# Fitting a nanobody to the charged helices of a HindI endonuclease-like domain

A helical surface that mixes acids, bases and small nonpolar patches poses a chemical problem: a binder must cover the patches while finding partners for the polar groups it shields from water. Here that surface belonged to a bacterial protein containing a type I restriction enzyme HindI endonuclease subunit-like C-terminal domain. All structures and binding effects below were predicted by computer, not measured in a laboratory.

Target sequence: MRENLSEEELVIFDILTRPAPALSADERAEVKKVARDLLSRLKTLLVLNWRQKSAARSSLKLAIEDTLDSGLPRAYTPELYGQKCSAIFEHEYESYPEGDAGVYAGAG

Starting nanobody: EVQLVESGGGLVQTGGSLRLSCTASGSLSSIPDLGWYRQVPGTQYELVAGITSGGRTSYEDSVKGRFTISRDNAKNTLYLQMNSLKPEDTGMYYCAGWDRESRRNSWGQGTQVTVSS

The predicted pose of the binder on its target:
Amino acid sequence: MRENLSEEELVIFDILTRPAPALSADERAEVKKVARDLLSRLKTLLVLNWRQKSAARSSLKLAIEDTLDSGLPRAYTPELYGQKCSAIFEHEYESYPEGDAGVYAGAG
Amino acid sequence: EVQLVESGGGLVQTGGSLRLSCTASGSLSSIPDLGWYRQVPGTQYELVAGITSGGRTSYEDSVKGRFTISRDNAKNTLYLQMNSLKPEDTGMYYCAGWDRESRRNSWGQGTQVTVSS
């Protein structure tokens, strides 16, 4: 199993931790797992022209909220959680303007 | 790895209804995001509707108010209720979702929906 974050995963992790609450080593590892899960999960929703597709945009927002709500340590306050959800969405919006070809991997 | 199998497609007249089903070989809990995609040959896949593990839904504007996505985790089944069908809804319909174990989409093989005018 890969222990280090990819460059794309590191960007997500930086968003989640800059700023972060005080985190134990175990909690920091939880946030790394969130970054990995989040990137792979969101890339499955980045259909062509997703920024103009209401289902894709809404699905992305919902997936961000679900992943952060279930995976972030409780040290993240509701206010910080909301800020991170917005920041992640804006990052995806700016970084994947046309979507991601990986969404179609395995499609028949 | 979870396998997804669609059913319920067919030929229907404009204004008619169909209910698509997607059954998983394993627990749907390993696929927190599920969606219905459609494709007309020669075009890109379109996400028509999505649903999270918590039941929150999203819809493409062209189907909003006509289609309803739902999931029954106890039956490992995803549904798409399609009402007021139009010829432009014709296409191959796939269920797909992020498989937590493989960390990529798991796709079904599709079910054909044909709406005659």

Numbering is sequential along each chain, and residues belong to the nanobody unless assigned to the target. At the start, the binding loops CDR1 and CDR3 met the target helix around Arg41, while CDR2 met the target helix around Leu62.

## The loops across both helices

Round 1 paired Thr52Ser with Arg103Gly, and the predicted consequence was weaker binding than at the start. Lacking threonine's methyl group, Ser52 lost touch with target Leu62. Gly103 gave up a salt bridge to target Asp37, although its backbone hydrogen-bonded to target Ser40. Arg56 also lost its salt bridge to target Glu65, so the cost may have been spread across both helices.

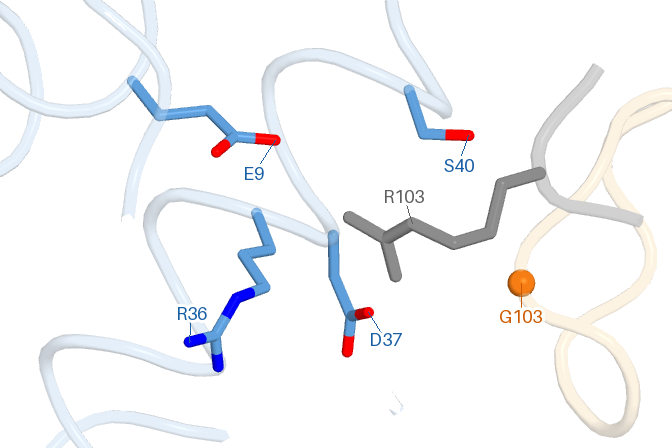
Arg103Gly near target Arg36, Asp37 and Ser40, with the old side chain gray, the new residue orange and target residues blue. The close-ups each come from a single predicted structure, whose polar contacts are dashed; some don't hold up in repeat predictions, and the text doesn't count them.

In round 2, modelled binding after Arg56Glu and Asn105Gly was worse than that of the running best, still the starting design. Glu56 kept arginine's contact with target Leu62 but, being an acid, could not pair with target Glu65. Gly105 only grazed target Thr44, where asparagine had rested. Either loss could have mattered.

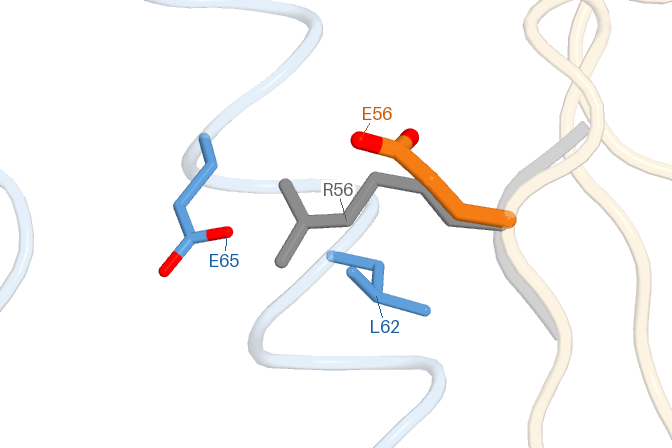
Arg56Glu beside target Leu62 and Glu65.

Round 3's variant, Asp33Glu with Ser58His, showed a large loss in predicted affinity. Asp33 had formed a salt bridge with target Arg41, and the nanobody's Ser58 had hydrogen-bonded to target Ser59 and the backbone of target Ala55. Both replacements added bulk, but the variant could not be placed reliably, leaving crowding only a guess.

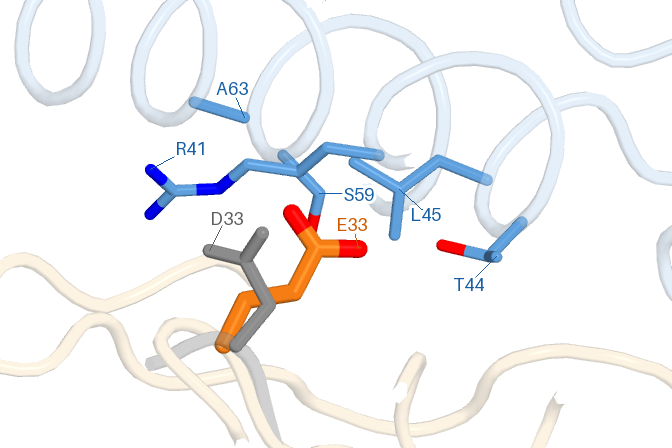
Asp33Glu laid onto the earlier design's pose, near target Arg41, Thr44 and Leu45.

Round 4 brought Ser58Ala and Asn105Met, and the computed consequence was stronger binding. In CDR2, Ala58 shed serine's hydrogen bonds but still touched the target's own Ser58. In CDR3, Met105 lay against target Thr44, as asparagine had. Less polar side chains may have been cheaper to bury, since interface hydrogen bonds must repay those lost with water. Both replacements were carried forward.

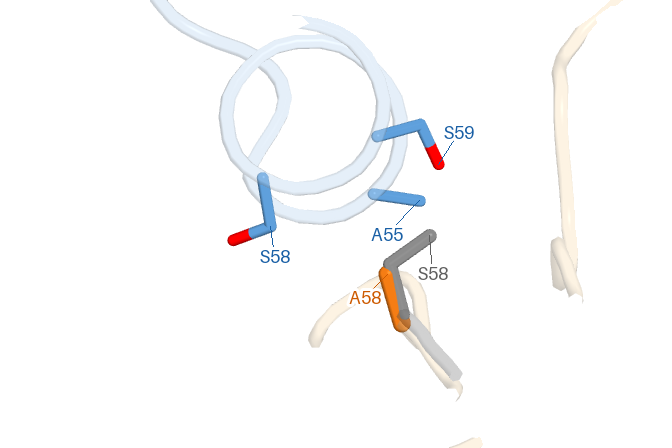
The nanobody's Ser58Ala beside target Ala55, Ser58 and Ser59.

In round 5, predicted binding after Thr52Phe and Arg103Tyr was better than that of the running best. Where threonine had reached only target Leu62, Phe52 spread over target Ser59, Leu62 and Ala63, a plausible seat for a nonpolar ring. Tyr103 exchanged the salt bridge to target Asp37 for hydrogen bonds to that residue's side chain and backbone, and its own backbone bonded to target Ser40. It also removed a positive charge near target Lys33. The pair was kept, though neither replacement could be credited alone.

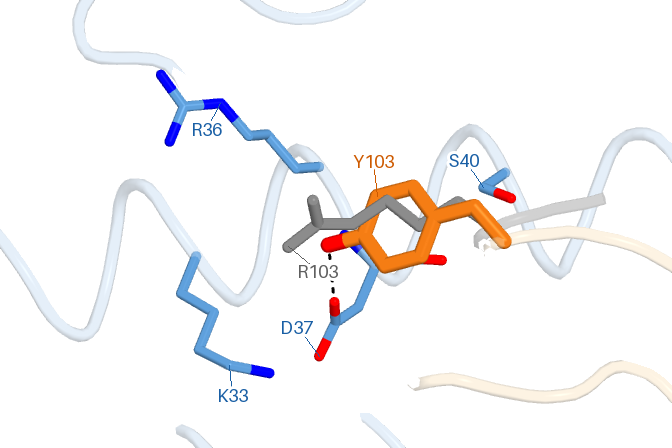
Arg103Tyr among target Lys33, Arg36, Asp37 and Ser40.

## Position 56 with other CDR2 and CDR3 residues

Round 6's variant, Phe52Ile with Arg56Asn, lost predicted affinity. Ile52 touched target Leu62 and Asp66 but no longer target Ser59 or Ala63. Asn56 stayed against target Leu62 without bridging to target Glu65. Both the flat ring and the long, charged arm may have been missed.

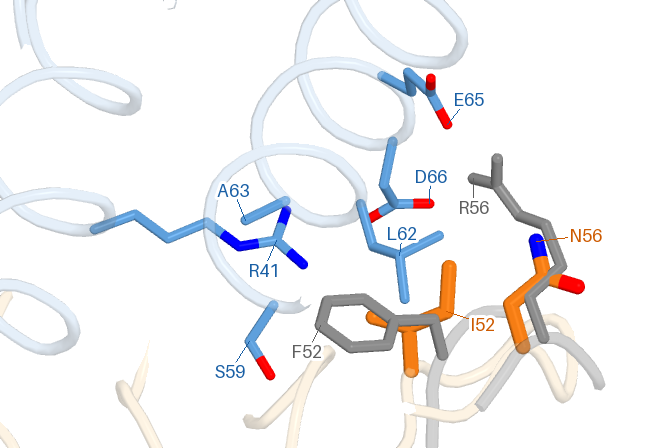
Phe52Ile and Arg56Asn near target Ser59, Leu62, Ala63, Glu65 and Asp66.

Round 7 combined Arg56Asn with Trp98Ala, and the modelled consequence was much weaker binding. Trp98, in CDR3, had lain across target Asp37, Ser40, Arg41 and Thr44, hydrogen-bonding to the serine. Alanine could hardly fill that space, and the charge at 56 was gone too. No dependable arrangement of the complex emerged to confirm this reading.

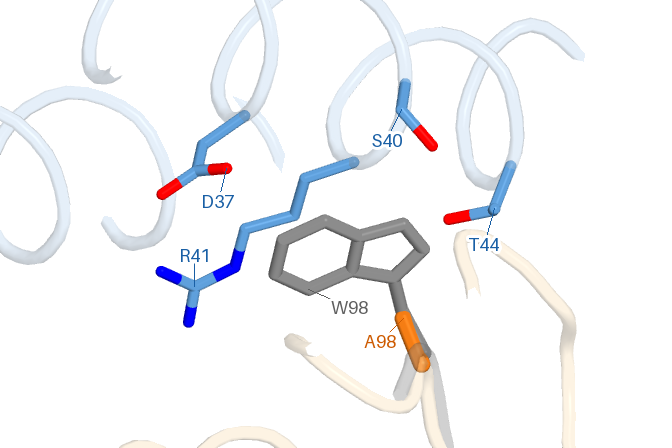
Trp98Ala laid onto the earlier design's pose, against target Asp37, Ser40, Arg41 and Thr44.

In round 8, computed binding after Arg56Asn and Tyr103Arg was far worse than that of the running best. Asn56 again lacked the bridge to target Glu65. Arg103 recovered its bridge to target Asp37, but forfeited tyrosine's hydrogen bonds and sat near the like charge of target Lys33. Regaining a salt bridge on one helix apparently did not offset the combined losses.

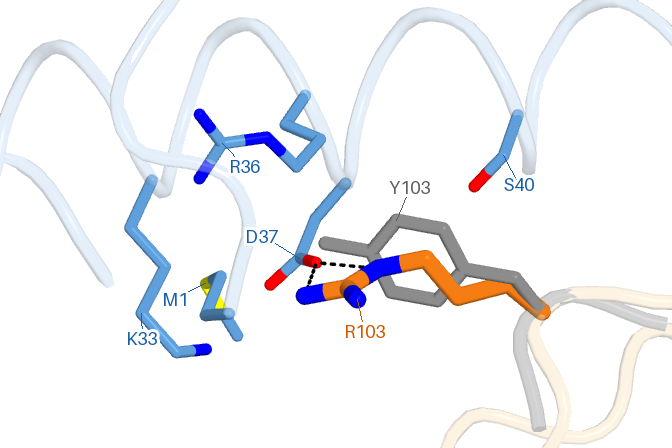
Tyr103Arg beside target Lys33, Arg36, Asp37 and Ser40.

## Around the target's Asp37 and Arg41

Round 9's variant, Pro32Ser with Asp33Gln, showed a large drop in predicted affinity. Pro32, in CDR1, had rested on target Arg41, which serine scarcely reached. Neutral Gln33 hydrogen-bonded to target Arg41 and Thr44 in place of aspartate's salt bridge. Those bonds seemed a poor substitute for the charge pair and proline's nonpolar contact.

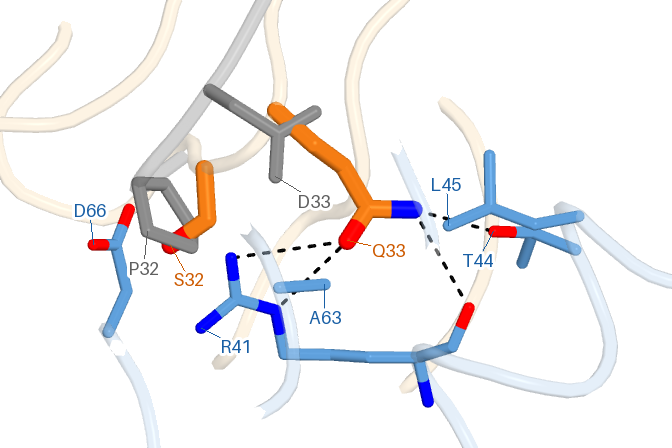
Pro32Ser and Asp33Gln near target Arg41, Thr44 and Leu45.

Round 10 tried Ala58Asn and Tyr103Asn, with greatly weakened binding as the predicted consequence. Ala58 had sat against target Ser58, and Tyr103 along target Arg36, Asp37 and Ser40. Asparagine may have been too bulky for the first site or too short for the second, but the variant's placement was too uncertain to tell.

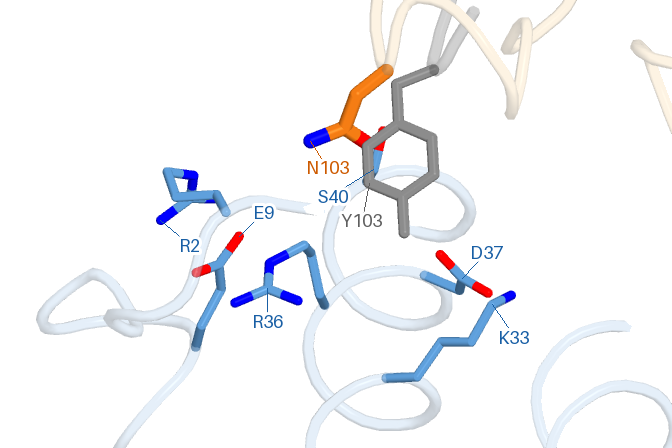
Tyr103Asn with target Lys33, Arg36, Asp37 and Ser40.

In round 11, modelled binding after Asp33Glu and Met105Asn fell far below that of the running best. Glu33 kept the salt bridge to target Arg41, and Asn105 still touched target Thr44. Trp98 slipped off that threonine and Tyr103 lost its bond to the backbone of target Asp37, but the contacts did not readily explain so large a loss.

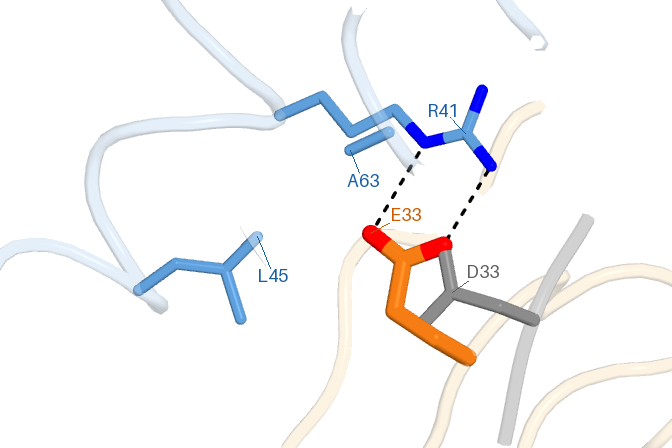
Asp33Glu beside target Arg41, Leu45 and Ala63.

Round 12's variant, Pro32Leu with Tyr103Arg, gained predicted affinity. Leu32 took over proline's contact with target Arg41, perhaps fitting its hydrocarbon stem better. Arg103 traded tyrosine's hydrogen bonds to target Asp37 for a salt bridge and kept the backbone bond to target Ser40, despite the nearby target Lys33. In CDR2, target Asp66 acquired a hydrogen bond from the Ser53 backbone and a salt bridge from Arg56. Both replacements were carried forward. Tyr103Arg had also appeared in round 8's loss, a warning against judging a replacement apart from its partner.

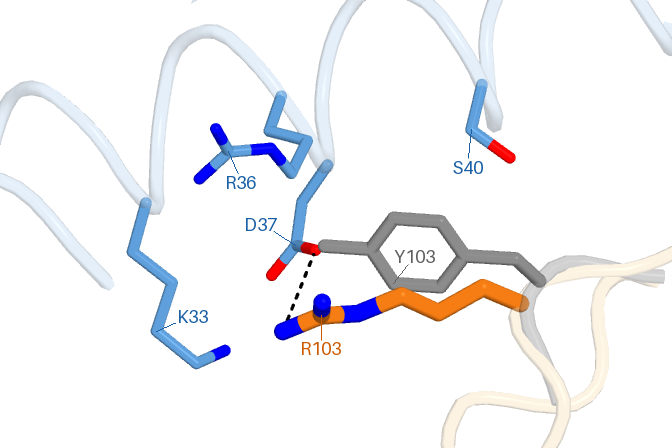
Tyr103Arg facing target Lys33, Arg36, Asp37 and Ser40.

## Position 52 and the target's Leu62 patch

Round 13 introduced Phe52Pro and Met105Phe, and the computed consequence was much weaker binding. Of the ring's contacts, Pro52 retained only target Leu62, and both Ser53 and Arg56 let go of target Asp66. Phe105 reached target Arg41 in addition to target Thr44. Proline's smaller surface and constrained backbone may have unsettled CDR2, though the bulk at 105 could also have contributed.

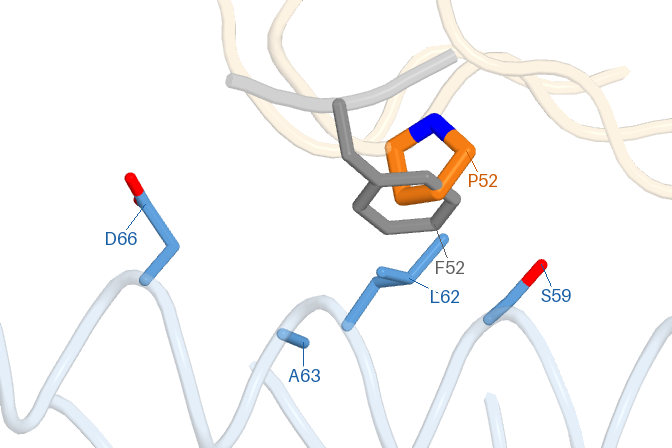
Phe52Pro beside target Ser59, Leu62, Ala63 and Asp66.

In round 14, predicted binding after Phe52Arg and Arg103Ser was far worse than that of the running best. The complex had no trustworthy geometry, so only the old contacts offered clues. A charged group replaced the ring that had covered target Leu62 and Ala63, while serine could not form a salt bridge with target Asp37.

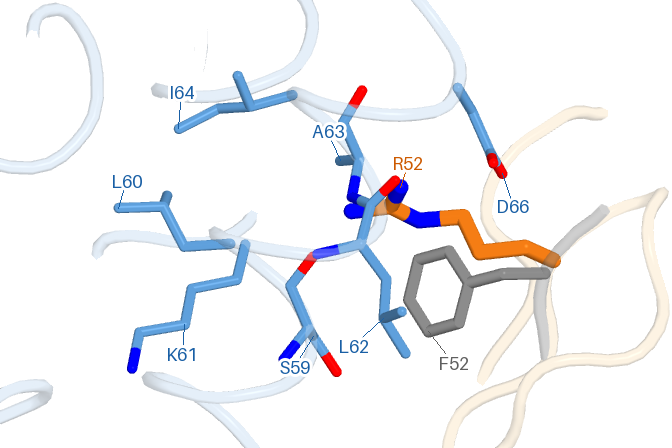
Phe52Arg laid onto the earlier design's pose, near target Ser59, Leu62, Ala63 and Asp66.

Round 15's variant, Phe52His with Ser53His, showed essentially no change in predicted affinity. His52 lost target Ala63 but stayed on target Ser59 and Leu62, adding a hydrogen bond to the serine. His53 leaned on target Asp66 instead of bonding to it through the backbone. A polar ring thus seemed able to stand in for phenylalanine in this pairing, but the running best was retained.

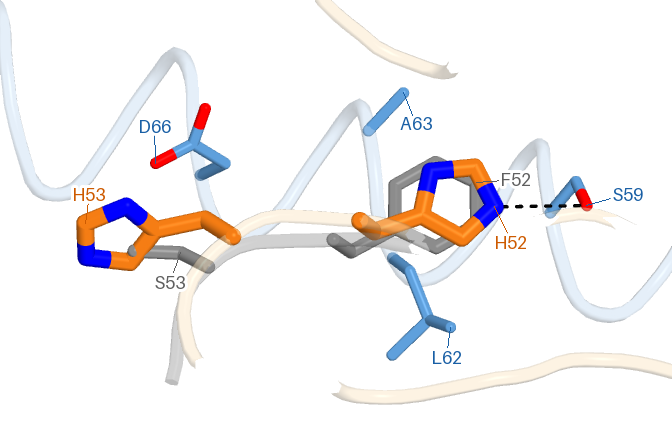
Phe52His and Ser53His beside target Ser59, Leu62, Ala63 and Asp66.

## The charge pairs of CDR1 and CDR3

Round 16 paired Asp33Tyr with Arg103Tyr, and the modelled consequence was sharply weakened binding. The salt bridges to target Arg41 and Asp37 vanished, and the nanobody sat elsewhere, with Tyr33 near target Tyr76 and Tyr81 and Tyr103 on target Ser86. Since Tyr103 had suited the original site in round 5, suspicion fell on Tyr33 or on removing both charges together.

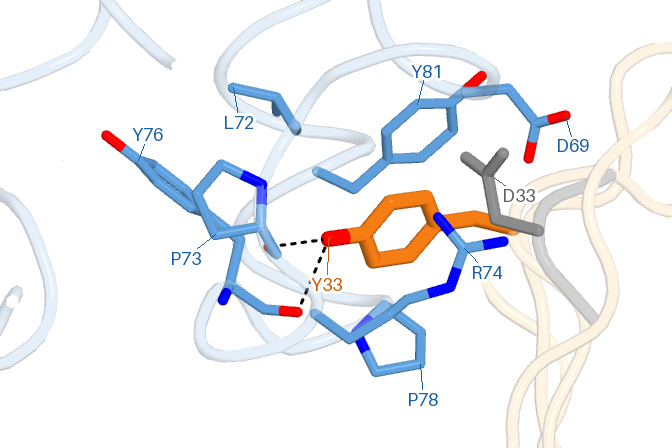
Asp33Tyr with the old binder laid onto the new pose, near target Asp69, Pro73, Tyr76 and Tyr81.

## The whole interface

The overall best design came from round 12. It carried Pro32Leu, Thr52Phe, Ser58Ala and Asn105Met, with position 103 back at arginine, and was predicted to bind far better than the start, through a confidently modelled interface.

Final nanobody: EVQLVESGGGLVQTGGSLRLSCTASGSLSSILDLGWYRQVPGTQYELVAGIFSGGRTAYEDSVKGRFTISRDNAKNTLYLQMNSLKPEDTGMYYCAGWDRESRRMSWGQGTQVTVSS

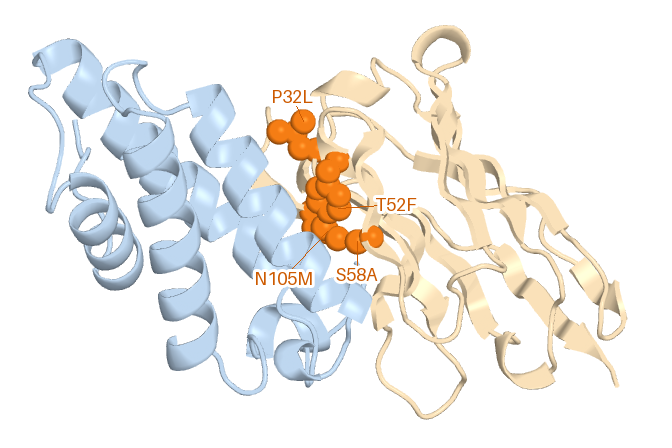
The final complex, with the target pale blue, the nanobody pale orange and side chains that differ from the start as orange spheres.

Because replacements came in pairs, preferences at single positions remained inferences. The predictions favored a ring at 52 over target Ser59 and Leu62, leucine at 32 against target Arg41, tryptophan at 98 along the same helix, methionine at 105 on target Thr44, and a small alanine at 58. Around these they favored complementary charges: Asp33 for target Arg41, and Arg56 for target Glu65 and Asp66. Position 103 accepted arginine or tyrosine, depending on its partners, each long enough to engage target Asp37.

The changes to avoid, on these predictions, were replacing Asp33, even with glutamate, removing the positive charge at 56, shrinking 98 or 103, enlarging 58, and giving up the aromatic ring at 52.